Client: My target is a Rieske 2Fe-2S domain-containing protein from Thiospirillum jenense. The site spans beta strands, loops and a helix.

Target: MVAVAWVNELAEGQFKQVEVNGQAFIIAEAHGLIYALADQCGHEDYPLSYGCIHGDTIKCSLHGSRFDLLTGFPLDEPAELPVPVYRVVVGFDRVWIDPREPVDPEEYYHEVKGY

Starting nanobody: QVQLVESGGGSVQAGGSLRLSCAASGNINSDYVIGWFRQAPGKEREGVAALILKDGSTYYADSVKGRFTVSLDNAKNTVYLQMNSLKPEDTALYYCAALRRRRIPIYAGEENYDYWGQGTQVTVSA

In silico complex, binder last:
Amino acid sequence: MVAVAWVNELAEGQFKQVEVNGQAFIIAEAHGLIYALADQCGHEDYPLSYGCIHGDTIKCSLHGSRFDLLTGFPLDEPAELPVPVYRVVVGFDRVWIDPREPVDPEEYYHEVKGY
Amino acid sequence: QVQLVESGGGSVQAGGSLRLSCAASGNINSDYVIGWFRQAPGKEREGVAALILKDGSTYYADSVKGRFTVSLDNAKNTVYLQMNSLKPEDTALYYCAALRRRRIPIYAGEENYDYWGQGTQVTVSA
């Protein structure tokens, strides 16, 4: 796993872009939880980091589509495909991701719910 | 209902190597994170390395990165900490600990580790 932030680096509703091995990611904090997503809005390779966080979503500035921070699922048209999300670990005062393995949204959702 | 037993501690000269073992038993499974922690005299306990059993992912404290490696032997349910290029400041009581993941993100601060071993002493002399 790769360290991408300090645990206290972000405030509520903030995010940062990070690059790992030429691949861009968003690290976001919302409602006390930390999320990791690909910095990509749909098929157009447009950075989500140009957008803004709204509640538990990130809104793409190009198309206006919102994506759920937990699952990466699109909530609004025109987006049709989820944004890849990544497993987050907070430990040793750092935020860690595995940039090689996006999580299946269904599997991630079940793990968060605890069954 | 997880039990952890460390072994492999001892004394070594600076620049030497040791391998610590953490034998895990009980209801341990892929839902756990195994962490290595250490406490030097007069200091607070600190995280050293961690292994996420679900996917084999690892992460390390900056002070040990490139020198220490954590690994798993699935057949023996044993996690190893290989410590190379040891320094006197690595002298500490080393613990393994287990955290059951219940939510994502995984909050793996030491206060969230439910099960702890007794510790094994590592002494590195100049």
């Amino acid at each position: 796993m790769v360290a991408v932030a300090w645990v206290n680096e972000l405030a509520e509703g903030q995010f940062k872009q990070v690059e790992v091995n030429g691949q861009a990611f968003i690290i976001a904090e919302a409602h006390g939880l930390i999320y990791a997503l690909a910095d990509q809005c749909g098929h157009e390779d447009y950075p989500l980091s140009y957008g803004c966080i709204h509640g538990d979503t990130i809104k793409c500035s190009l198309h206006g589509s919102r994506f759920d921070l937990l699952t990466g699922f699109p909530l609004d048209e025109p987006a049709e495909l989820p944004v890849p999300v990544y497993r987050v670990v907070v430990g040793f005062d750092r935020v860690w991701i595995d940039p090689r393995e996006p999580v299946d949204p269904e599997e991630y959702y079940h793990e968060v719910k605890g069954y | 209902q997880v039990q952890l037993v460390e072994s492999g501690g001892g004394s070594v000269q600076a620049g030497g190597s040791l391998r610590l073992s953490c034998a895990a038993s009980g209801n341990i499974n892929s839902d756990y994170v195994i962490g290595w922690f250490r406490q030097a005299p007069g200091k607070e306990r600190e995280g050293v390395a961690a292994l996420i059993l679900k996917d084999g992912s690892t992460y390390y404290a900056d002070s040990v990165k490139g020198r220490f490696t954590v690994s798993l032997d699935n057949a023996k349910n044993t996690v190893y900490l290989q410590m190379n290029s040891l320094k006197p400041e690595d002298t500490a009581l080393y613990y393994c600990a287990a955290l059951r993941r219940r939510r994502i993100p995984i909050y793996a601060g030491e206060e969230n580790y439910d099960y702890w071993g007794q510790g094994t002493q590592v002494t590195v002399s100049a």

Consultant: The structures and binding effects are all predictions, not measurements, and may be mistaken. Numbering is sequential along each chain, not by an antibody scheme.

Client: Does changing the binder's isoleucine 104 to valine leave the target bound more firmly?

Consultant: No, far less firmly, as predicted. In CDR3, Ile104 rests against the target's Tyr108, Glu111 and Val112. Valine is just one carbon smaller, yet no reliable pose emerges.

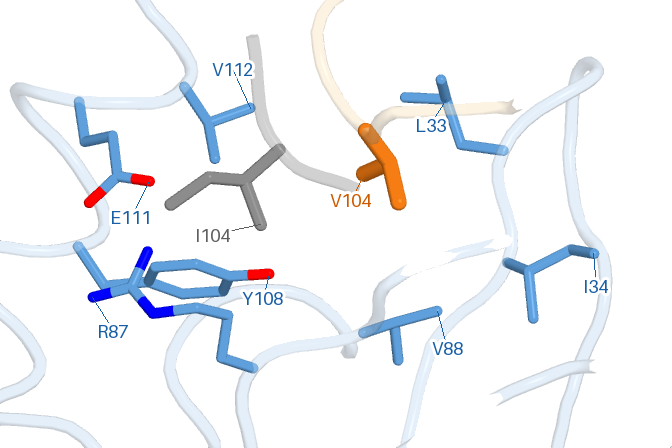
Isoleucine 104 (gray) to valine (orange), with target Tyr108, Glu111 and Val112 (blue). Only one of the repeated predictions is pictured each time, with dashes for its possible hydrogen bonds; a bond that most other predictions lack is treated as absent in the text.

Client: Is a design with lysine 54 to glycine, serine 57 to asparagine and arginine 102 to valine the better binder?

Consultant: No, predicted far worse, with its placement uncertain. In CDR2, Lys54 originally forms salt bridges with target Glu107 and Glu111, and Ser57 touches target Met1; CDR3's Arg102 grazes that Glu111. Losing the bridges may matter, but no edit is isolated.

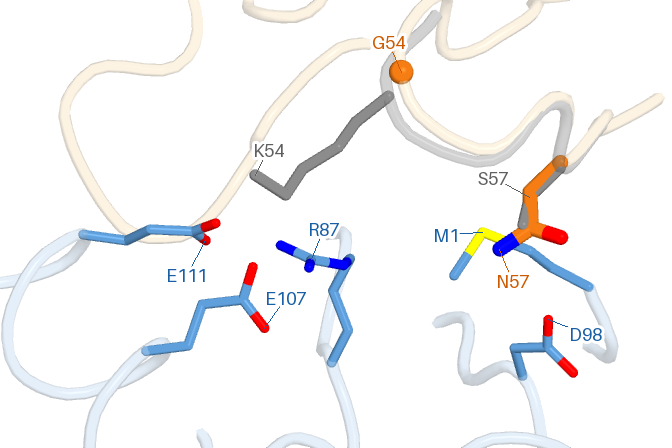
Lysine 54 to glycine and serine 57 to asparagine, overlaid on the earlier pose near target Met1, Glu107 and Glu111.

Client: Before I order isoleucine 104 to asparagine, does it hurt binding?

Consultant: Yes, predicted binding suffers greatly, and no dependable pose remains. A polar amide probably replaces isoleucine poorly against target Tyr108 and Val112.

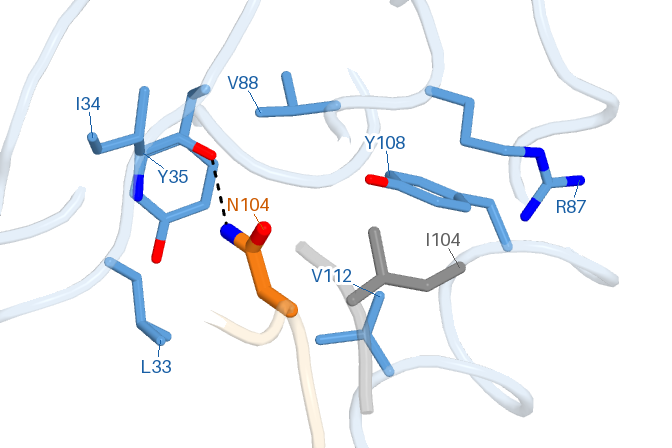
Isoleucine 104 to asparagine, near target Tyr108 and Val112.

Client: Do threonine 58 to isoleucine, arginine 101 to leucine and alanine 108 to serine compromise binding?

Consultant: Yes, severely, in the prediction. Originally, Thr58 and Ala108 make backbone hydrogen bonds to target Met1 and Val90 respectively, while Arg101 pairs with target Glu111 near the like-charged Arg87. Without a trustworthy new pose, the cause is unclear.

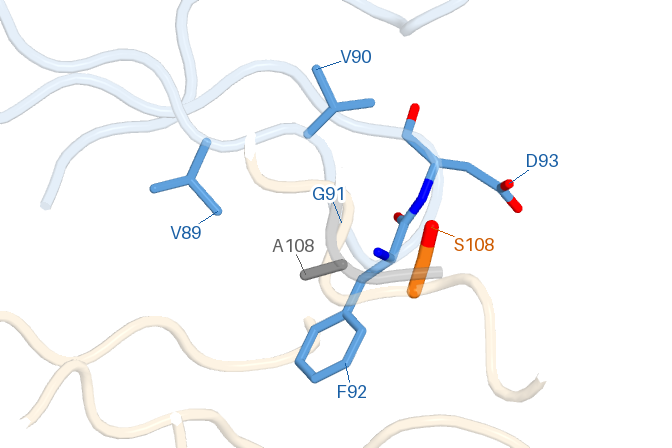
Alanine 108 to serine, overlaid on the earlier pose near target Val90.

Client: Does isoleucine 104 to proline bind less or more avidly?

Consultant: More avidly, as modelled, so it becomes the working design. Proline touches the same target Tyr108, Glu111 and Val112, so contacts don't explain the gain. Its ring may steady the loop.

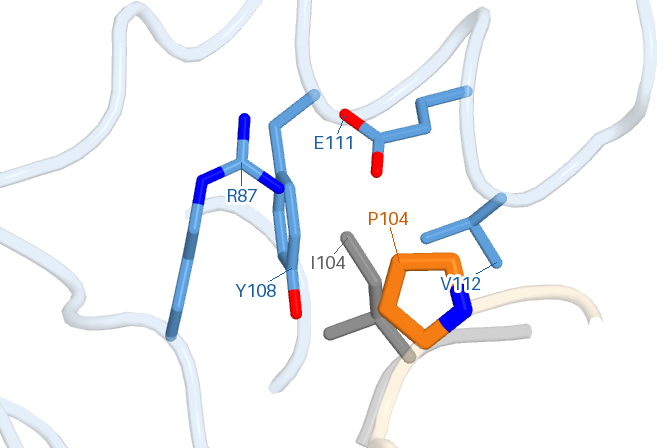
Isoleucine 104 to proline, near target Tyr108, Glu111 and Val112.

Client: Would alanine 108 to leucine leave binding unaffected?

Consultant: No, predicted binding drops sharply. Alanine's backbone bonds to target Val90, whereas the leucine design has no convincing placement. The extra bulk may not fit this arrangement of the loop.

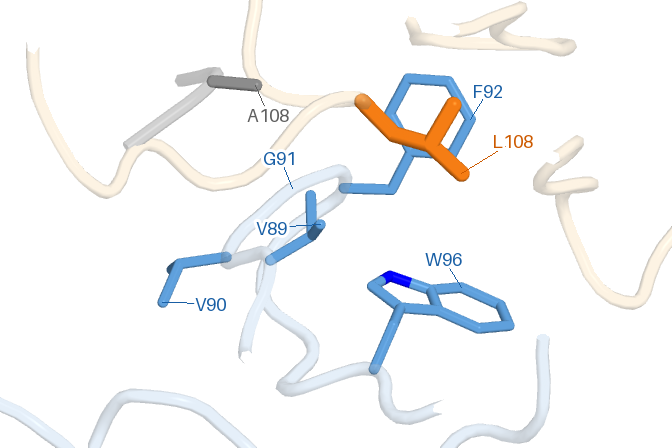
Alanine 108 to leucine, overlaid on the earlier pose near target Val90 and Phe92.

Client: I'm curious whether proline 105 to threonine holds the target more firmly.

Consultant: No, the predicted hold is far weaker. Pro105 nestles against target Leu33 and Val88; with threonine, the pose is too uncertain to interpret.

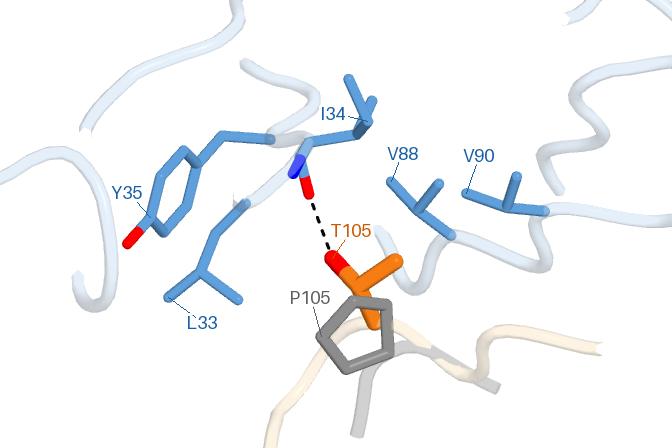
Proline 105 to threonine, near target Leu33 and Val88.

Client: Does combining arginine 101 to isoleucine, proline 105 to threonine and alanine 108 to leucine give the better binder?

Consultant: Yes, predicted better, and all three enter the working design. The pose shifts. Thr105 touches target Val88 and hydrogen-bonds to the backbone of target Ile34. Leu108 keeps the backbone bond to target Val90 and covers neighboring Val89, Gly91 and Phe92. Ile101 grazes target Arg87, while Arg100 replaces Lys54 in pairing with target Glu111. Two of these edits do badly alone, so their value apparently depends on context.

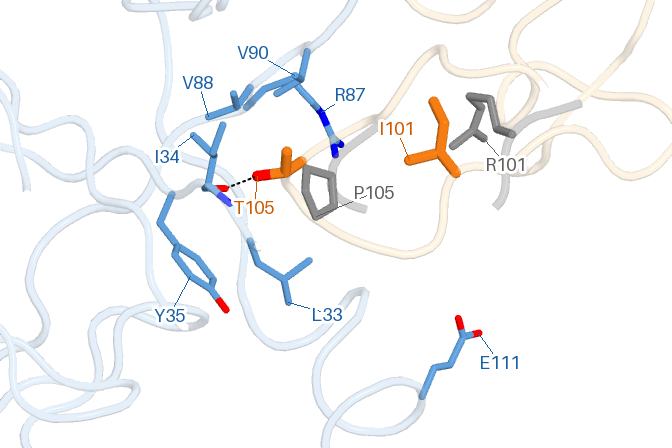
Proline 105 to threonine and arginine 101 to isoleucine, near target Ile34, Arg87 and Val88.

Client: Does alanine 50 to phenylalanine hurt binding?

Consultant: No, it is predicted to help, and joins the working design. In CDR2, Ala50 has no lasting contact, but phenylalanine reaches target Phe92, plausibly a favorable meeting of aromatic rings. The binder's Tyr59 and Leu108 release that residue, and Lys54 gains a salt bridge with target Glu107.

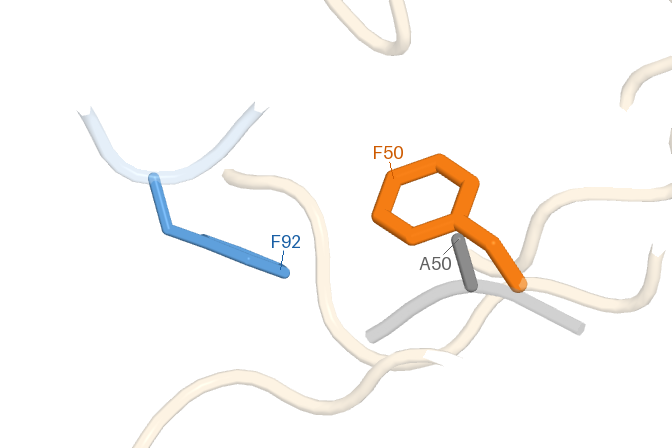
Alanine 50 to phenylalanine, beside target Phe92.

Client: Does isoleucine 106 to proline compromise binding?

Consultant: Yes, predicted binding weakens. Ile106 lies against target Arg87 and Val89, with backbone bonds to target Val88 and Val90. Proline keeps only the Val90 bond, probably because it lacks an amide hydrogen. The pose shifts, breaking two salt bridges despite new contacts elsewhere.

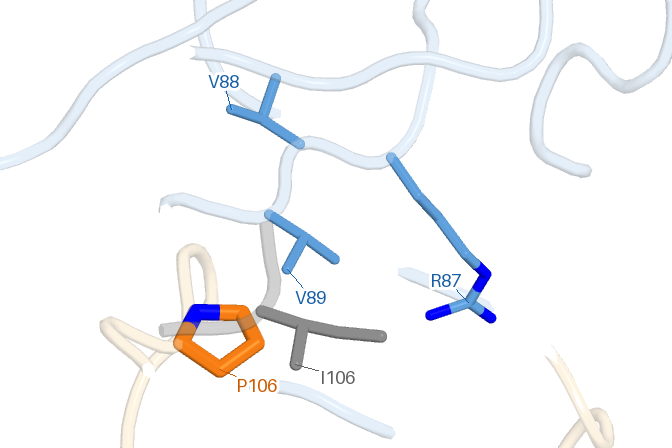
Isoleucine 106 to proline, near target Arg87, Val88 and Val89.

Client: With lysine 54 to glutamine, serine 57 to methionine and tyrosine 107 to tryptophan, is binding less or more avid?

Consultant: Less avid, as computed. Gln54 trades the salt bridge with target Glu107 for a hydrogen bond to target Arg87. Met57 leans on target Met1, and Trp107 touches target Ile34 but loses tyrosine's bond to its backbone. The added packing may not repay those losses.

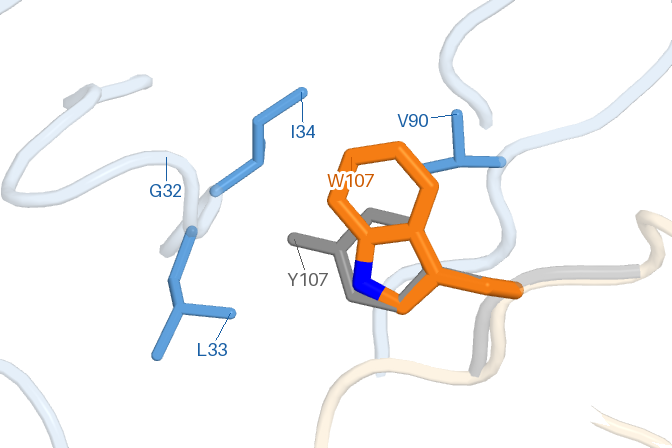
Tyrosine 107 to tryptophan, near target Leu33, Ile34 and Val90.

Client: Would phenylalanine 50 to aspartate, tyrosine 59 to phenylalanine and leucine 108 to isoleucine leave binding unchanged?

Consultant: No, it is expected to drop. Asp50 scarcely reaches target Phe92, although Phe59 and Ile108 add it to their contacts. Replacing a ring with a charge beside that nonpolar residue is a plausible cause.

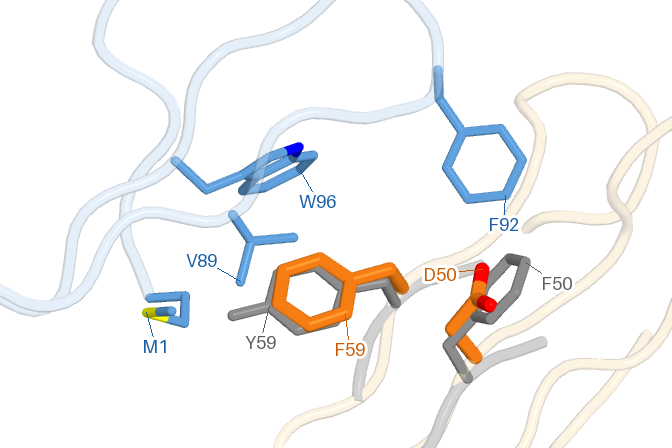
Tyrosine 59 to phenylalanine and phenylalanine 50 to aspartate, near target Phe92 and Trp96.

Client: Do tyrosine 59 to aspartate, arginine 100 to lysine and proline 104 to serine give a firmer hold?

Consultant: No, a far weaker one is predicted. In the working design, Pro104 now sits among target Leu70, Val85, Val103 and Tyr108; serine, in a shifted pose, merely brushes target Val88. Lys100 loses the bridge to target Glu111. Asp59 gains one with target Arg94 but leaves target Met1 and Val89. Lost nonpolar packing probably contributes.

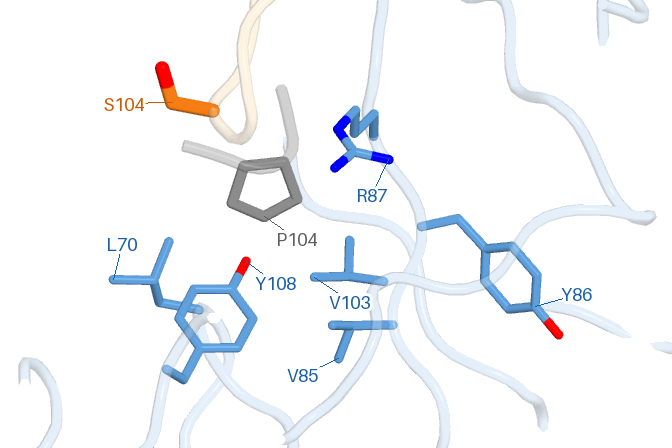
Proline 104 to serine, near target Leu70, Val85, Val103 and Tyr108.

Client: Do arginine 102 to threonine, arginine 103 to isoleucine and proline 104 to aspartate make a better binder?

Consultant: No, predicted far worse. Thr102 swaps a salt bridge with target Glu111 for contact with target Val112, and Ile103 loses a backbone bond to target Arg87. Asp104 still touches target Val103 and Tyr108, but charge in that hydrophobic pocket is probably costly.

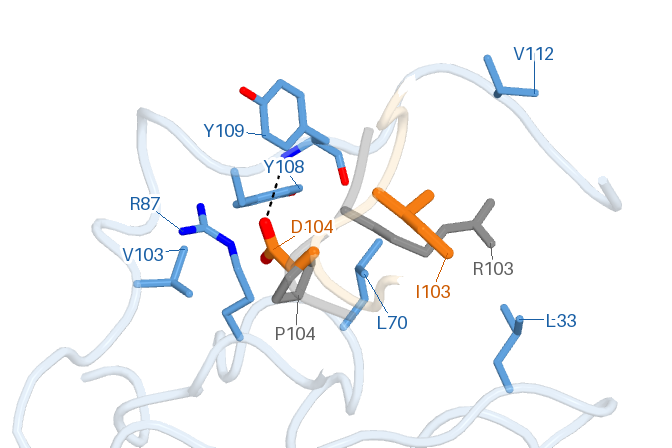
Proline 104 to aspartate and arginine 103 to isoleucine, near target Arg87, Val103 and Tyr108.

Client: Before I order arginine 102 to lysine, does it hurt?

Consultant: No, it is predicted to be essentially neutral, and the working design keeps arginine. Lysine only skims target Tyr108, Glu111 and Val112, suggesting that this salt bridge is dispensable.

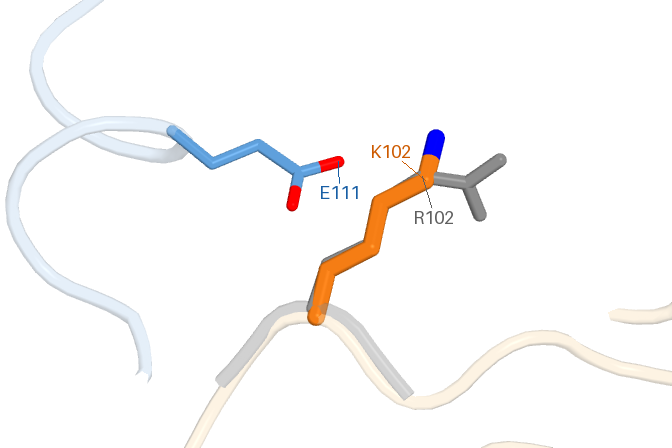
Arginine 102 to lysine, beside target Glu111.

Client: Do arginine 100 to serine, isoleucine 101 to serine and arginine 103 to tyrosine compromise binding?

Consultant: No, predicted binding roughly matches the working design, which stays. Neither serine makes steady contact, so Arg100's salt bridge disappears, as does some packing by the binder's Ile106. New hydrogen bonds from Tyr103 and Arg102 to the target backbone at Glu111 and Glu107 may compensate.

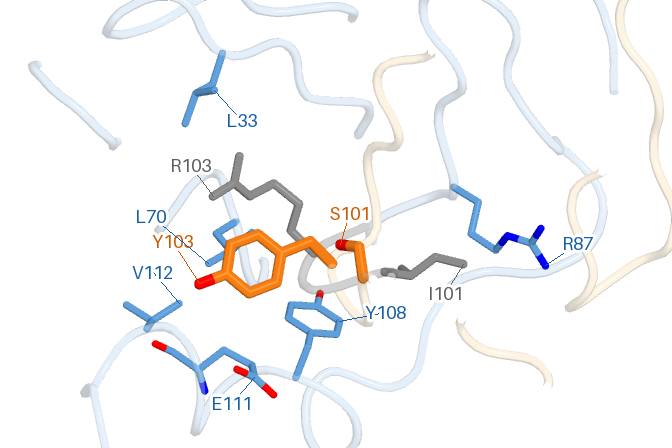
Arginine 103 to tyrosine and isoleucine 101 to serine, near target Arg87 and Glu111.

Client: Does tyrosine 59 to isoleucine bind less or more avidly?

Consultant: Less avidly, by prediction. Isoleucine retains target Met1, Val89 and Trp96 and adds Phe92, so local contacts don't explain it. The binder's Arg103 and Pro104 lose backbone bonds to target Arg87, which might.

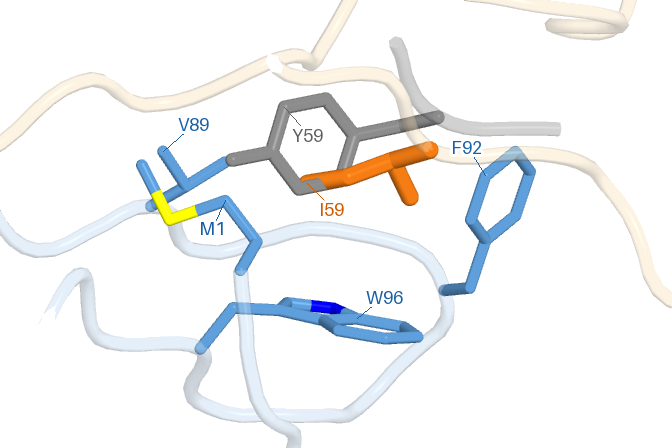
Tyrosine 59 to isoleucine, near target Met1, Val89, Phe92 and Trp96.

Client: Which design comes out best overall?

Consultant: The one carrying Phe50, Ile101, Pro104, Thr105 and Leu108. It is predicted to bind far better than the start, with a confidently modelled interface.

Its sequence: QVQLVESGGGSVQAGGSLRLSCAASGNINSDYVIGWFRQAPGKEREGVAFLILKDGSTYYADSVKGRFTVSLDNAKNTVYLQMNSLKPEDTALYYCAALRIRRPTIYLGEENYDYWGQGTQVTVSA

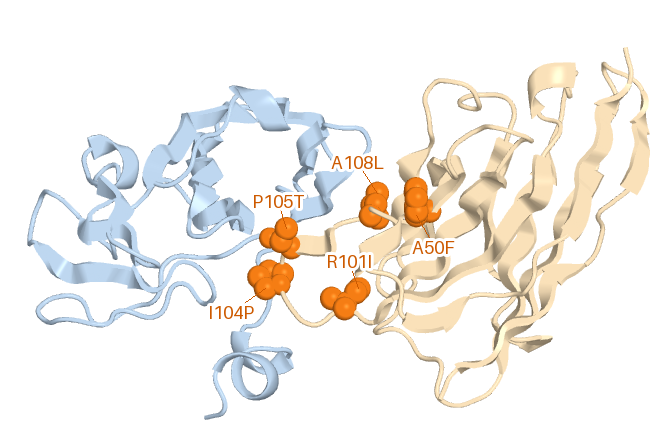
The final complex, with the target pale blue, the binder pale orange and changed side chains as orange spheres.

Client: What does this target want from a binder?

Consultant: The predictions favor a CDR3 whose backbone, at 104, 106 and 108, pairs with the target strand at Val88 and Val90. They favor proline at 104 in the hydrophobic pocket, isoleucine at 106, and hydroxyl-bearing Thr105 and Tyr107 reaching the backbone of target Ile34. Thr105 and Leu108 appear beneficial only as a set with Ile101. In CDR2, they favor aromatic Phe50 against target Phe92, Tyr59 against target Met1, Val89 and Trp96, and possibly a positive Lys54 near target Glu107.

Binder positions 100 to 103 look more tolerant in the final pose. The predictions argue against valine or polar residues at 104, proline at 106, and giving up the rings at 50 and 59.